Edits to an antibody Fv modelled against helicase BlpT

The target is helicase BlpT from Streptococcus halichoeri, possibly a single domain of it: MEDKKFLETALQKISNFREAVLNDIPDSMDKRKLLGYIDDAISGLKSSKKINNKTFINLERFYQSSSMLIGLSTLRLEGVCYITWRDYDKFHFDHVKPNLKLYGNVFLM

The starting Fv, numbered sequentially along each chain, is: VH: EVQLQQSGPELVKPGASVKVSCKASGYTFTFSSMYWVKQNHGESLEWIAYINVLTGYKFYNQKFQGKATVTLDKSSSTAFMHLNSLTSEDSAVYYCARVGVLDDFWGQGTLVTVSA VL: QAVVTQESALTTSPGETVTLTCRSSTGAGAGGRDLNWVQEKPDHLFSGLIGVASFRFPGVPARFSGSLTGDKAVLTITGAQTEDEAIYFCALRGSGRLVFGGGTKLTVL

Computed backbone of the complex, before any changes:
Amino acid sequence: MEDKKFLETALQKISNFREAVLNDIPDSMDKRKLLGYIDDAISGLKSSKKINNKTFINLERFYQSSSMLIGLSTLRLEGVCYITWRDYDKFHFDHVKPNLKLYGNVFLM
Amino acid sequence: EVQLQQSGPELVKPGASVKVSCKASGYTFTFSSMYWVKQNHGESLEWIAYINVLTGYKFYNQKFQGKATVTLDKSSSTAFMHLNSLTSEDSAVYYCARVGVLDDFWGQGTLVTVSA
Amino acid sequence: QAVVTQESALTTSPGETVTLTCRSSTGAGAGGRDLNWVQEKPDHLFSGLIGVASFRFPGVPARFSGSLTGDKAVLTITGAQTEDEAIYFCALRGSGRLVFGGGTKLTVL
């Protein structure tokens, strides 16, 4: 996938998830934490002009932190939040995970 | 480039209904949030409704419950707002707006004039 | 329900720094909601300026910046220009709602 297309696609899918979280989850500290992880990921992508190892590591951290929070908190991803998260999850599996293996072992740990 | 093109001005009598359209163009209609906004004569803004463009989920401002109905046609990348039982107090400029974390685009506005 | 308050009018001169303020009855930076700034120029021309209190949207001049201080949001125009004469709205966005302030009319003389 071309760098520009990768970055735009990641931004759009994470943004779609952010919109669902913003509008469909009741206000809580866990919602605020999740929005924080999302906003850090968006900020990192916006500051990138091209894909590099830091891009994939930052997206993996976003994915792991968000997955852990969702699994351990009272947040319930339903409806729009679930759909948009699954859409990003598929993108992450198809386009981020493979590149983590290419860029090295140390950052994957 | 992204544009939101709204339907033209409406001049109608009290009791009539209008349907305002908002067509997105420029690239894929894939954004998750769209709002409808009323601008009153004193230039104040009120949100009318929210629609999640991805799923079609809707939330209305309580003030506009029963007055406004929003719908979406994904195939034509067009959102619609229907206003019923119009009175002179519904005379305003109405906007569609796509508001998200990445961008914020507004339609050009649709003037609705309700005159006896 | 949240109430969003802005100055009704401000006057500045070309080259000066001007600040517009926005306060919410529920707090401008309350978790789970975004504070946005929107500019209205003549002929009902609306343009988004700032999202998430401080994120400048693409194409917005660098002289525009947003911040949160305590319970209020601030839009700063550093080196105001005559073309910045407009009405500026702040809005709280979240939970499907978009609650506007009354708008600030900025005059640049």

All structures here are predicted, and every effect on binding comes from a computed interface score rather than an experiment.

The first mutant is VH F31L/VL D34S. VH Phe31 in CDR-H1 rests on target Gln12, while VL Asp34 in CDR-L1 forms a salt bridge with target Arg18 and lies against Leu22. The mutant is inferior to the parent sequence by the score. Leu31 finds no stable contact, and Ser34 only grazes its two partners. A short, neutral serine cannot balance an arginine's charge, which probably contributes.

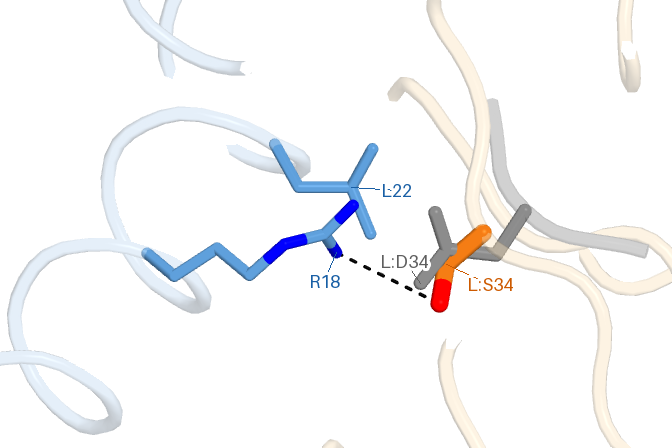
VL D34S near target Arg18 and Leu22, with the old side chain gray, the new one orange and target residues blue. These views use one predicted model apiece and draw its polar contacts as dashes; a bond that most other predictions lack is treated as absent in the text.

In VH L54F/VL R93T, the CDR-H2 leucine being replaced just brushes target Thr84. VL Arg93, in CDR-L3, pairs with target Glu19 and packs against Leu22, close to the like-charged Arg18. By the score, the result is inferior. Phe54 reaches target Ile83, but Thr93 loses the salt bridge and most of the packing. VH Arg98 pairs with Glu19 instead, apparently without making up the difference.

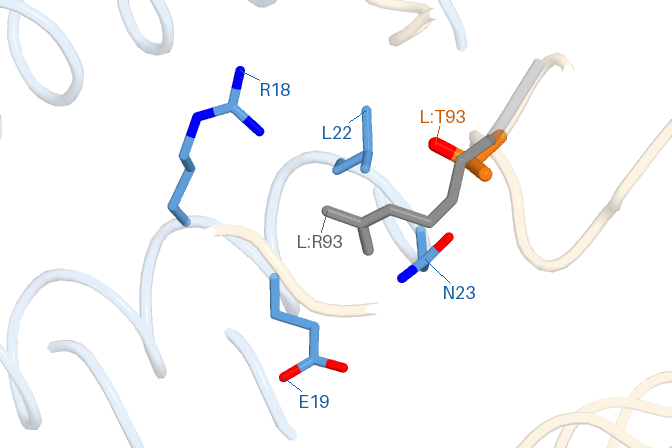
VL R93T with target Arg18, Glu19, Leu22 and Asn23.

VH T55V/VL R93F changes a CDR-H2 threonine lying on target Val80, along with the arginine that bridges to target Glu19. This pair is also inferior. Val55 stays on Val80, Phe93 stays on target Leu22, and VH Arg98 again engages Glu19. Since the packing survives, the result suggests that VL position 93 benefits from charge as well as bulk.

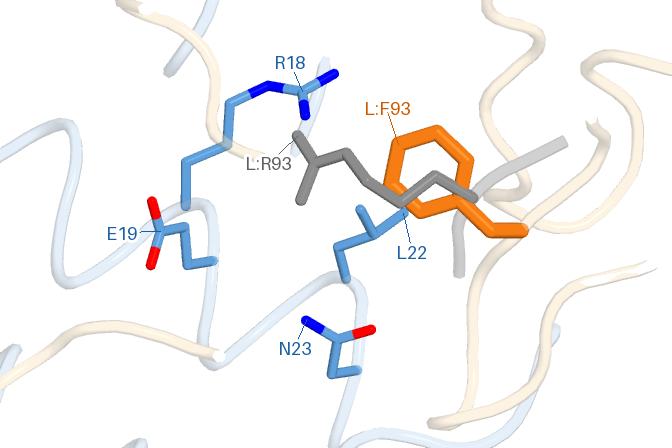
VL R93F beside target Arg18, Glu19, Leu22 and Asn23.

The mutant VH T55N/G100T alters the threonine on target Val80 and a CDR-H3 glycine that scarcely meets target Glu19. It is superior by the score and becomes the parent sequence. Asn55 retains the Val80 contact, and Thr100 packs against Glu19, although VH Ser33 loses its hydrogen bond to that glutamate. A small side chain may fill space that glycine leaves empty, but neither edit is tested alone.

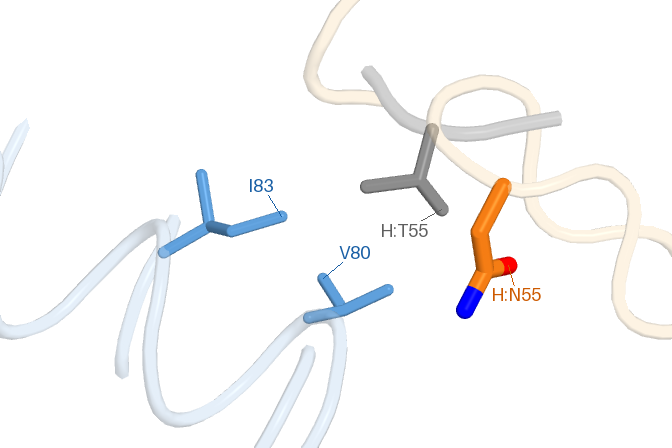
VH T55N with target Val80 and Ile83.

VL G32A/R93S replaces a CDR-L1 glycine that skims target Leu22, Asp27, Lys31, Arg32 and Leu35, and the arginine paired with target Glu19. The score marks it as far inferior. Ala32 settles on Lys31, but Ser93 hardly reaches Leu22 and forms no salt bridge. VH Thr100 and Val101 also lose their contacts with Glu19. Although VH Ser33 regains its hydrogen bond there, a looser hold on this glutamate is a plausible cause.

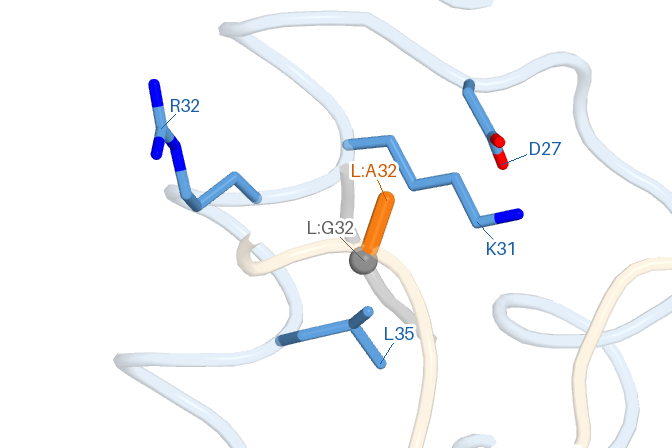
VL G32A among target Asp27, Lys31, Arg32 and Leu35.

Next comes VH F31I/VL D34N. In the current parent sequence, VH Phe31 touches target Asn16 and Thr84, and VL Asp34 contacts target Arg18 and Leu22. The mutant proves inferior. Ile31 keeps only Asn16, while Asn34 retains Leu22 and reduces the Arg18 salt bridge to a hydrogen bond. VL Arg33 gains a salt bridge to target Asp39, which seems not to offset the missing ring and negative charge.

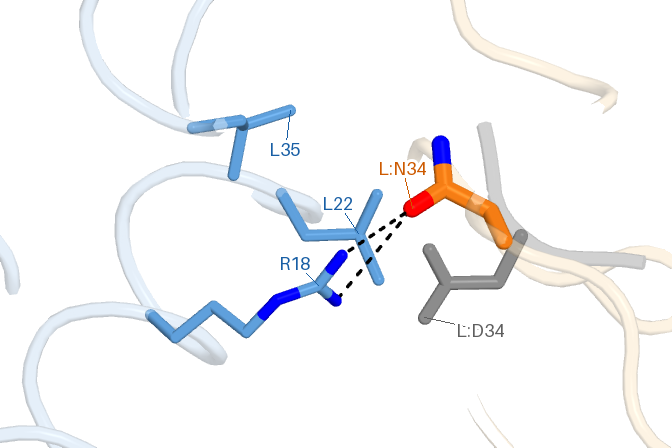
VL D34N with target Arg18, Leu22 and Leu35.

VL G32L/A53L/S95R/G96R spans all three VL loops. Gly32 makes only glancing contacts and Ala53 no steady ones, while Ser95 and Gly96 hydrogen-bond through their backbones to target Leu22 and Asn23, respectively. The combination is superior by the score, and all four edits are carried forward. Leu32 has no lasting partner, but Leu53 packs on target Asp39, which VL Arg33 also engages. Arg95 lies along target Asn23, Ile25 and Pro26, Arg96 forms a salt bridge with target Asp24, and both hydrogen-bond to the Asn23 backbone. Long, positive side chains plausibly suit this acidic helix end and the adjoining loop, though their share of the gain is unresolved.

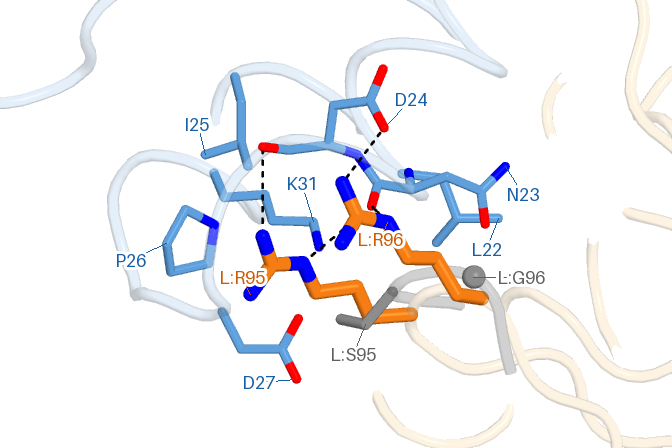
VL S95R/G96R along target Leu22 to Asp27, with Lys31 also shown.

VH L54Q/VL R93P exchanges a leucine now resting on target Val80 and the arginine at target Glu19 and Leu22. It is far inferior to the parent sequence. Gln54 and Pro93 make only faint contacts, and VH Val101 loses its backbone hydrogen bond to Glu19. VL Asp34 leaves Leu22 and sits near the like-charged target Asp39. Besides removing a charge, proline restricts the backbone and may unsettle the neighbouring loops.

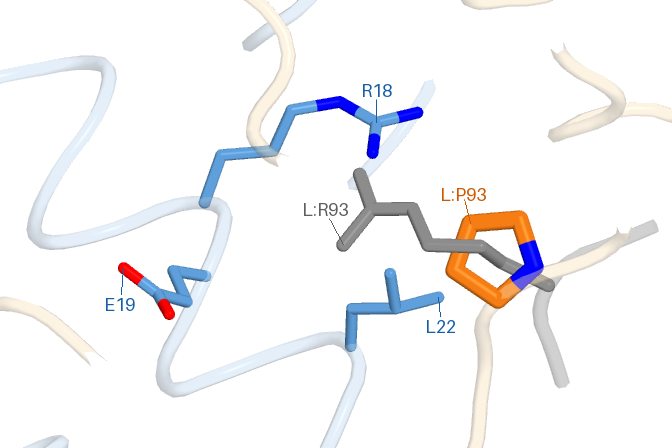
VL R93P with target Arg18, Glu19 and Leu22.

In VH Y50A/VL R93N, the edits remove a CDR-H2 tyrosine lying against target Asn23 and the arginine paired with target Glu19. By the score this mutant is far inferior. The model cannot place it reliably, so its contacts are unknown. Losing an aromatic ring and a salt bridge on adjacent turns of one target helix may leave too little to orient the Fv.

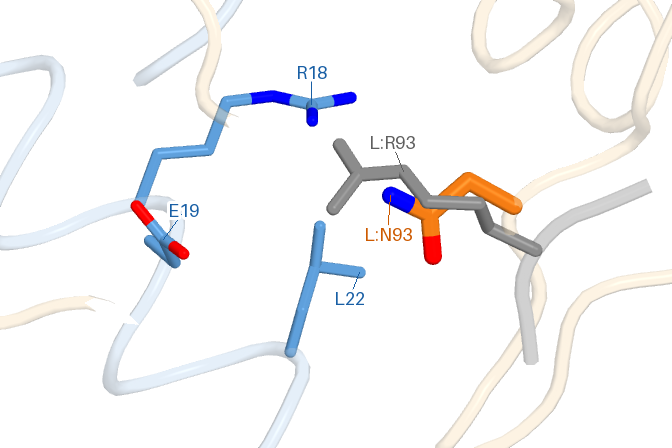
VL R93N near target Arg18, Glu19 and Leu22.

VH N52M/L54I/T100H/L102H edits CDR-H2 and CDR-H3 together. Asn52 brushes target Asp24 and Val80, Leu54 rests on Val80, Thr100 meets target Glu19, and Leu102 covers target Leu11, Gln12 and Ser15. The outcome is far inferior, despite several added contacts. Met52 packs on Asp24 and Val80, Ile54 adds target Ile83, and His100 adds Ser15 and a hydrogen bond to target Asn16. His102, however, keeps only a trace of contact with Leu11, suggesting that a polar ring fits this patch poorly.

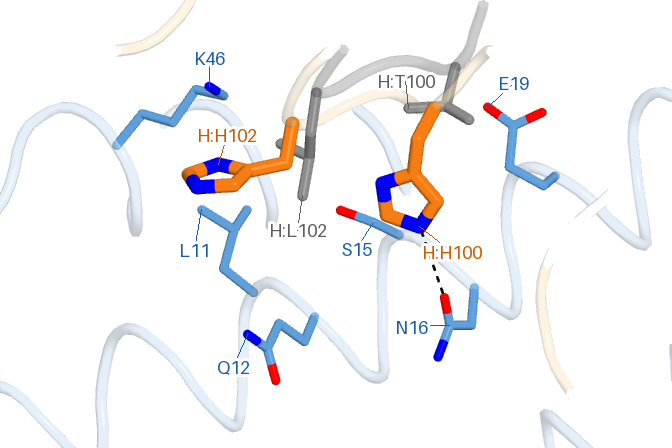
VH T100H/L102H with target Leu11, Gln12, Ser15, Asn16 and Glu19.

The pair VH L102F/VL R95V replaces the leucine on target Leu11, Gln12 and Ser15 and the arginine along target Asn23, Ile25 and Pro26. It too is far inferior by the score. No dependable binding position is predicted, which leaves the cause open. Phenylalanine may be the wrong shape for the leucine's site, and valine lacks arginine's reach and side-chain hydrogen bonding.

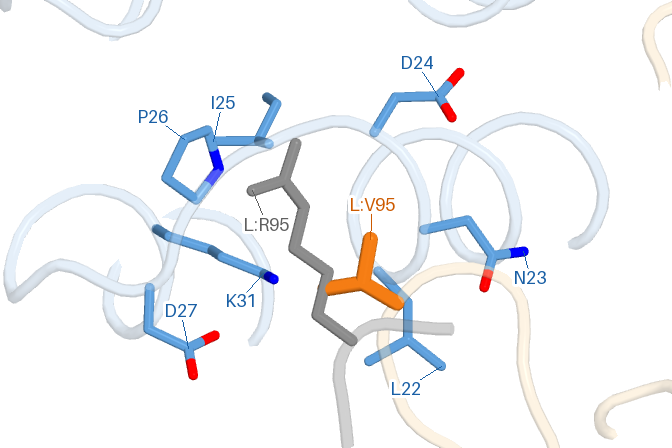
VL R95V beside target residues Leu22 to Asp27.

VH L54Q/VL L53F changes two leucines, which lie on target Val80 and Asp39, respectively. The score finds the mutant inferior. Both new residues keep those partners, so the contacts do not explain the drop. Glutamine's polar amide may simply be a poorer match for a hydrophobic valine.

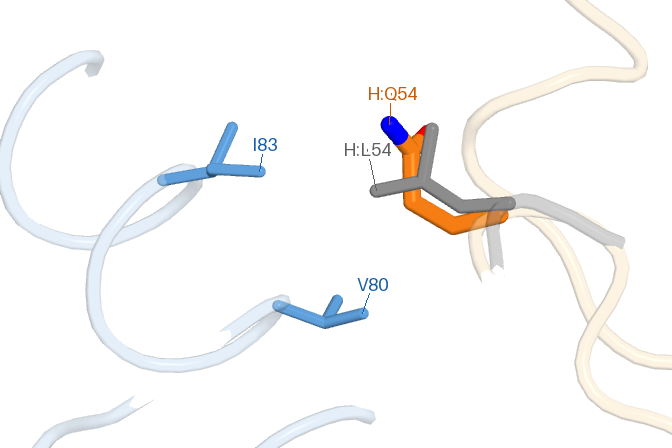
VH L54Q with target Val80 and Ile83.

In VH N52R/V101Y, the original asparagine lightly touches target Asp24 and Val80. The valine, in CDR-H3, nestles among target Ser15, Arg18 and Ile42, with a backbone hydrogen bond to Glu19. This mutant is far inferior. Arg52 gains a salt bridge to Asp24 and packs on Val80, while Tyr101 keeps the valine's contacts except Ser15. A large ring may fit badly between the two target helices, although Arg52 could also be responsible.

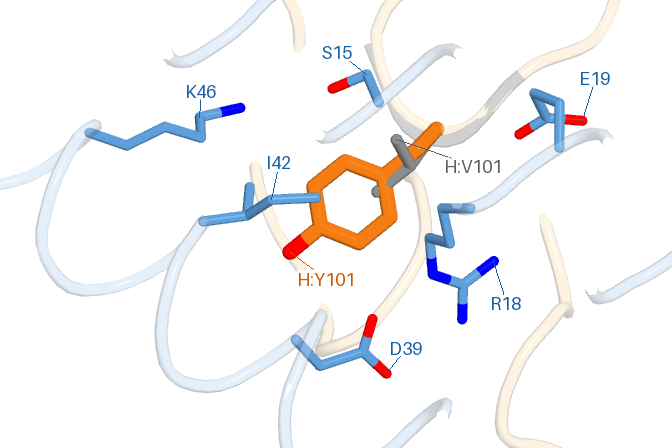
VH V101Y among target Ser15, Arg18, Glu19 and Ile42.

VH T28D/G56S edits one residue each in CDR-H1 and CDR-H2, neither in steady contact with the target. The mutant is superior by the score and takes over as the parent sequence. Asp28 and Ser56 make no steady contact either. An effect on loop shape or overall charge is possible, but the contacts offer no explanation.

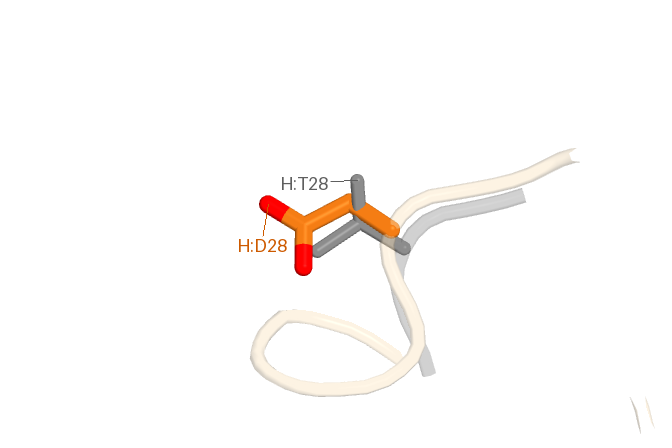
VH T28D, with no target residue close enough to be drawn.

The edits VH V99I/D104N and VL G31T/R33N are made together. VH Val99 grazes target Glu19, and VH Asp104 and VL Gly31 have no stable partners. VL Arg33 pairs with target Asp39, near the like-charged Arg18. Against the parent sequence, the result is inferior. Asn33 loses contact with the target while the other three positions change little, so the missing salt bridge is the likeliest cause.

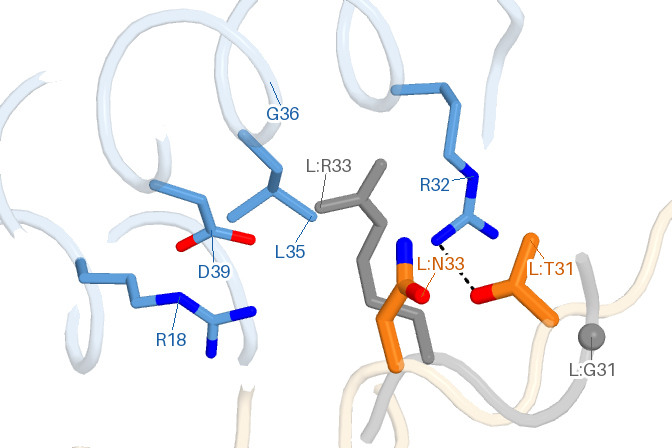
VL G31T/R33N with target Arg18, Arg32, Leu35, Gly36 and Asp39.

VL D34Y/R93L removes the salt bridges to target Arg18 and Glu19, from two residues that also share target Leu22. The score rates it far inferior, and the predicted placement is too uncertain to assign contacts. Uncharged bulk seems unable to stand in for complementary charges at these adjacent target residues.

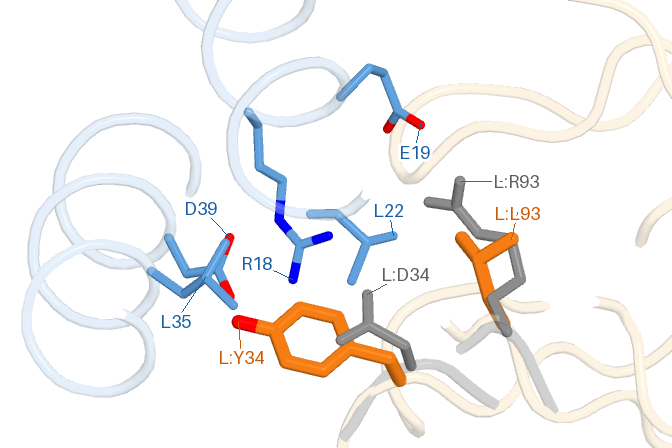
VL D34Y/R93L laid onto the parent sequence's pose, with target Arg18, Glu19, Leu22, Leu35 and Asp39.

Another mutant combines VH N52A/V101F with VL V52N/F55E. VH Asn52 brushes target Val80, and VH Val101 sits among target Ser15, Arg18 and Ile42. In CDR-L2, Val52 rests on Arg18 and Phe55 covers target Ile42, Ser43 and Lys46. The mutant is inferior by the score. Ala52 loses contact, Phe101 misses Ser15 as tyrosine does, and VL Asn52 hardly meets Arg18. Glu55 trades broad packing for a salt bridge to Lys46, and VH Asn55 and VL Leu53 lose their contacts too. The new charge pair probably cannot repay so much lost packing.

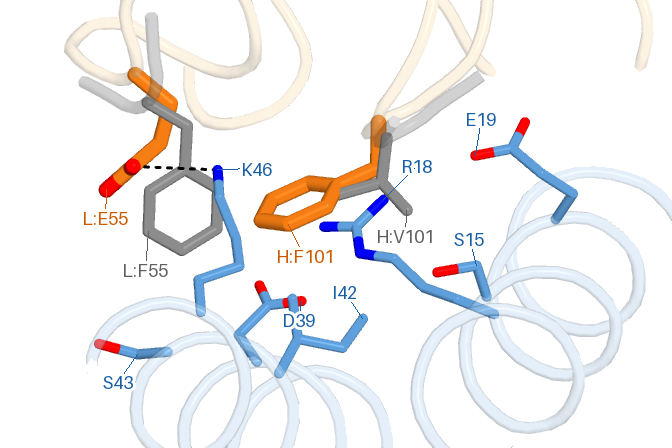
VH V101F/VL F55E with target Ser15, Arg18, Glu19, Ile42, Ser43 and Lys46.

VH L54F/L102G replaces one leucine lying on target Val80 and Ile83 and another on target Leu11 and Ser15. By the score it is far inferior. Phe54 keeps both partners, though neighbouring VH Asn55 comes off Val80. Gly102 has no side chain and makes no steady contact, so the uncovered patch at Leu11 probably accounts for much of the loss.

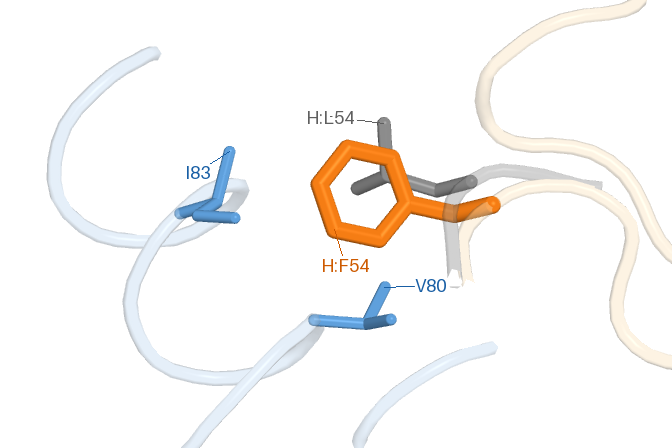
VH L54F with target Val80 and Ile83.

The best design overall carries VH T28D/T55N/G56S/G100T and VL G32L/A53L/S95R/G96R. It is far superior to the starting Fv by the score, and its interface is predicted with confidence. Its sequence is: VH: EVQLQQSGPELVKPGASVKVSCKASGYDFTFSSMYWVKQNHGESLEWIAYINVLNSYKFYNQKFQGKATVTLDKSSSTAFMHLNSLTSEDSAVYYCARVTVLDDFWGQGTLVTVSA VL: QAVVTQESALTTSPGETVTLTCRSSTGAGAGLRDLNWVQEKPDHLFSGLIGVLSFRFPGVPARFSGSLTGDKAVLTITGAQTEDEAIYFCALRGRRRLVFGGGTKLTVL

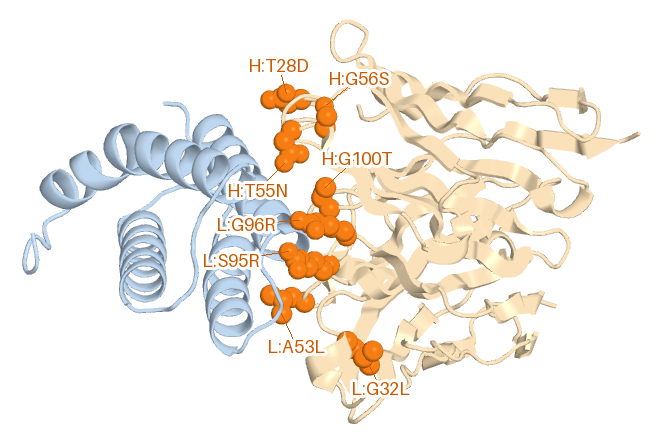
The final complex, with the target pale blue, the Fv pale orange and side chains that differ from the start as orange spheres.

For this target, the predictions favor complementary charges around the helix bearing Arg18 and Glu19. VL Asp34 pairs with the first and VL Arg93 with the second, and both pack on target Leu22. Further arginines suit the surrounding surface, with VL Arg33 at target Asp39 and VL Arg95 and Arg96 along target Asn23 to Pro26.

The favored packing uses small or aliphatic residues in CDR-H3: Thr100 on target Glu19, Val101 among target Ser15, Arg18 and Ile42, and Leu102 on target Leu11. VH Leu54 and Asn55 cover target Val80, while VL Val52 and Leu53 meet target Arg18 and Asp39. Aromatic rings are retained at VH Phe31 over target Asn16, Ile83 and Thr84, at VH Tyr50 on target Asn23, and at VL Phe55 over target Ile42, Ser43 and Lys46.

The predictions disfavor neutral residues at VL positions 33, 34 and 93, large rings at VH position 101, the tested replacements of VH Leu54 and Leu102, and giving up broad packing for one new salt bridge. Because every mutant combines edits, these preferences are inferences, best supported where they recur, as at VL Arg93.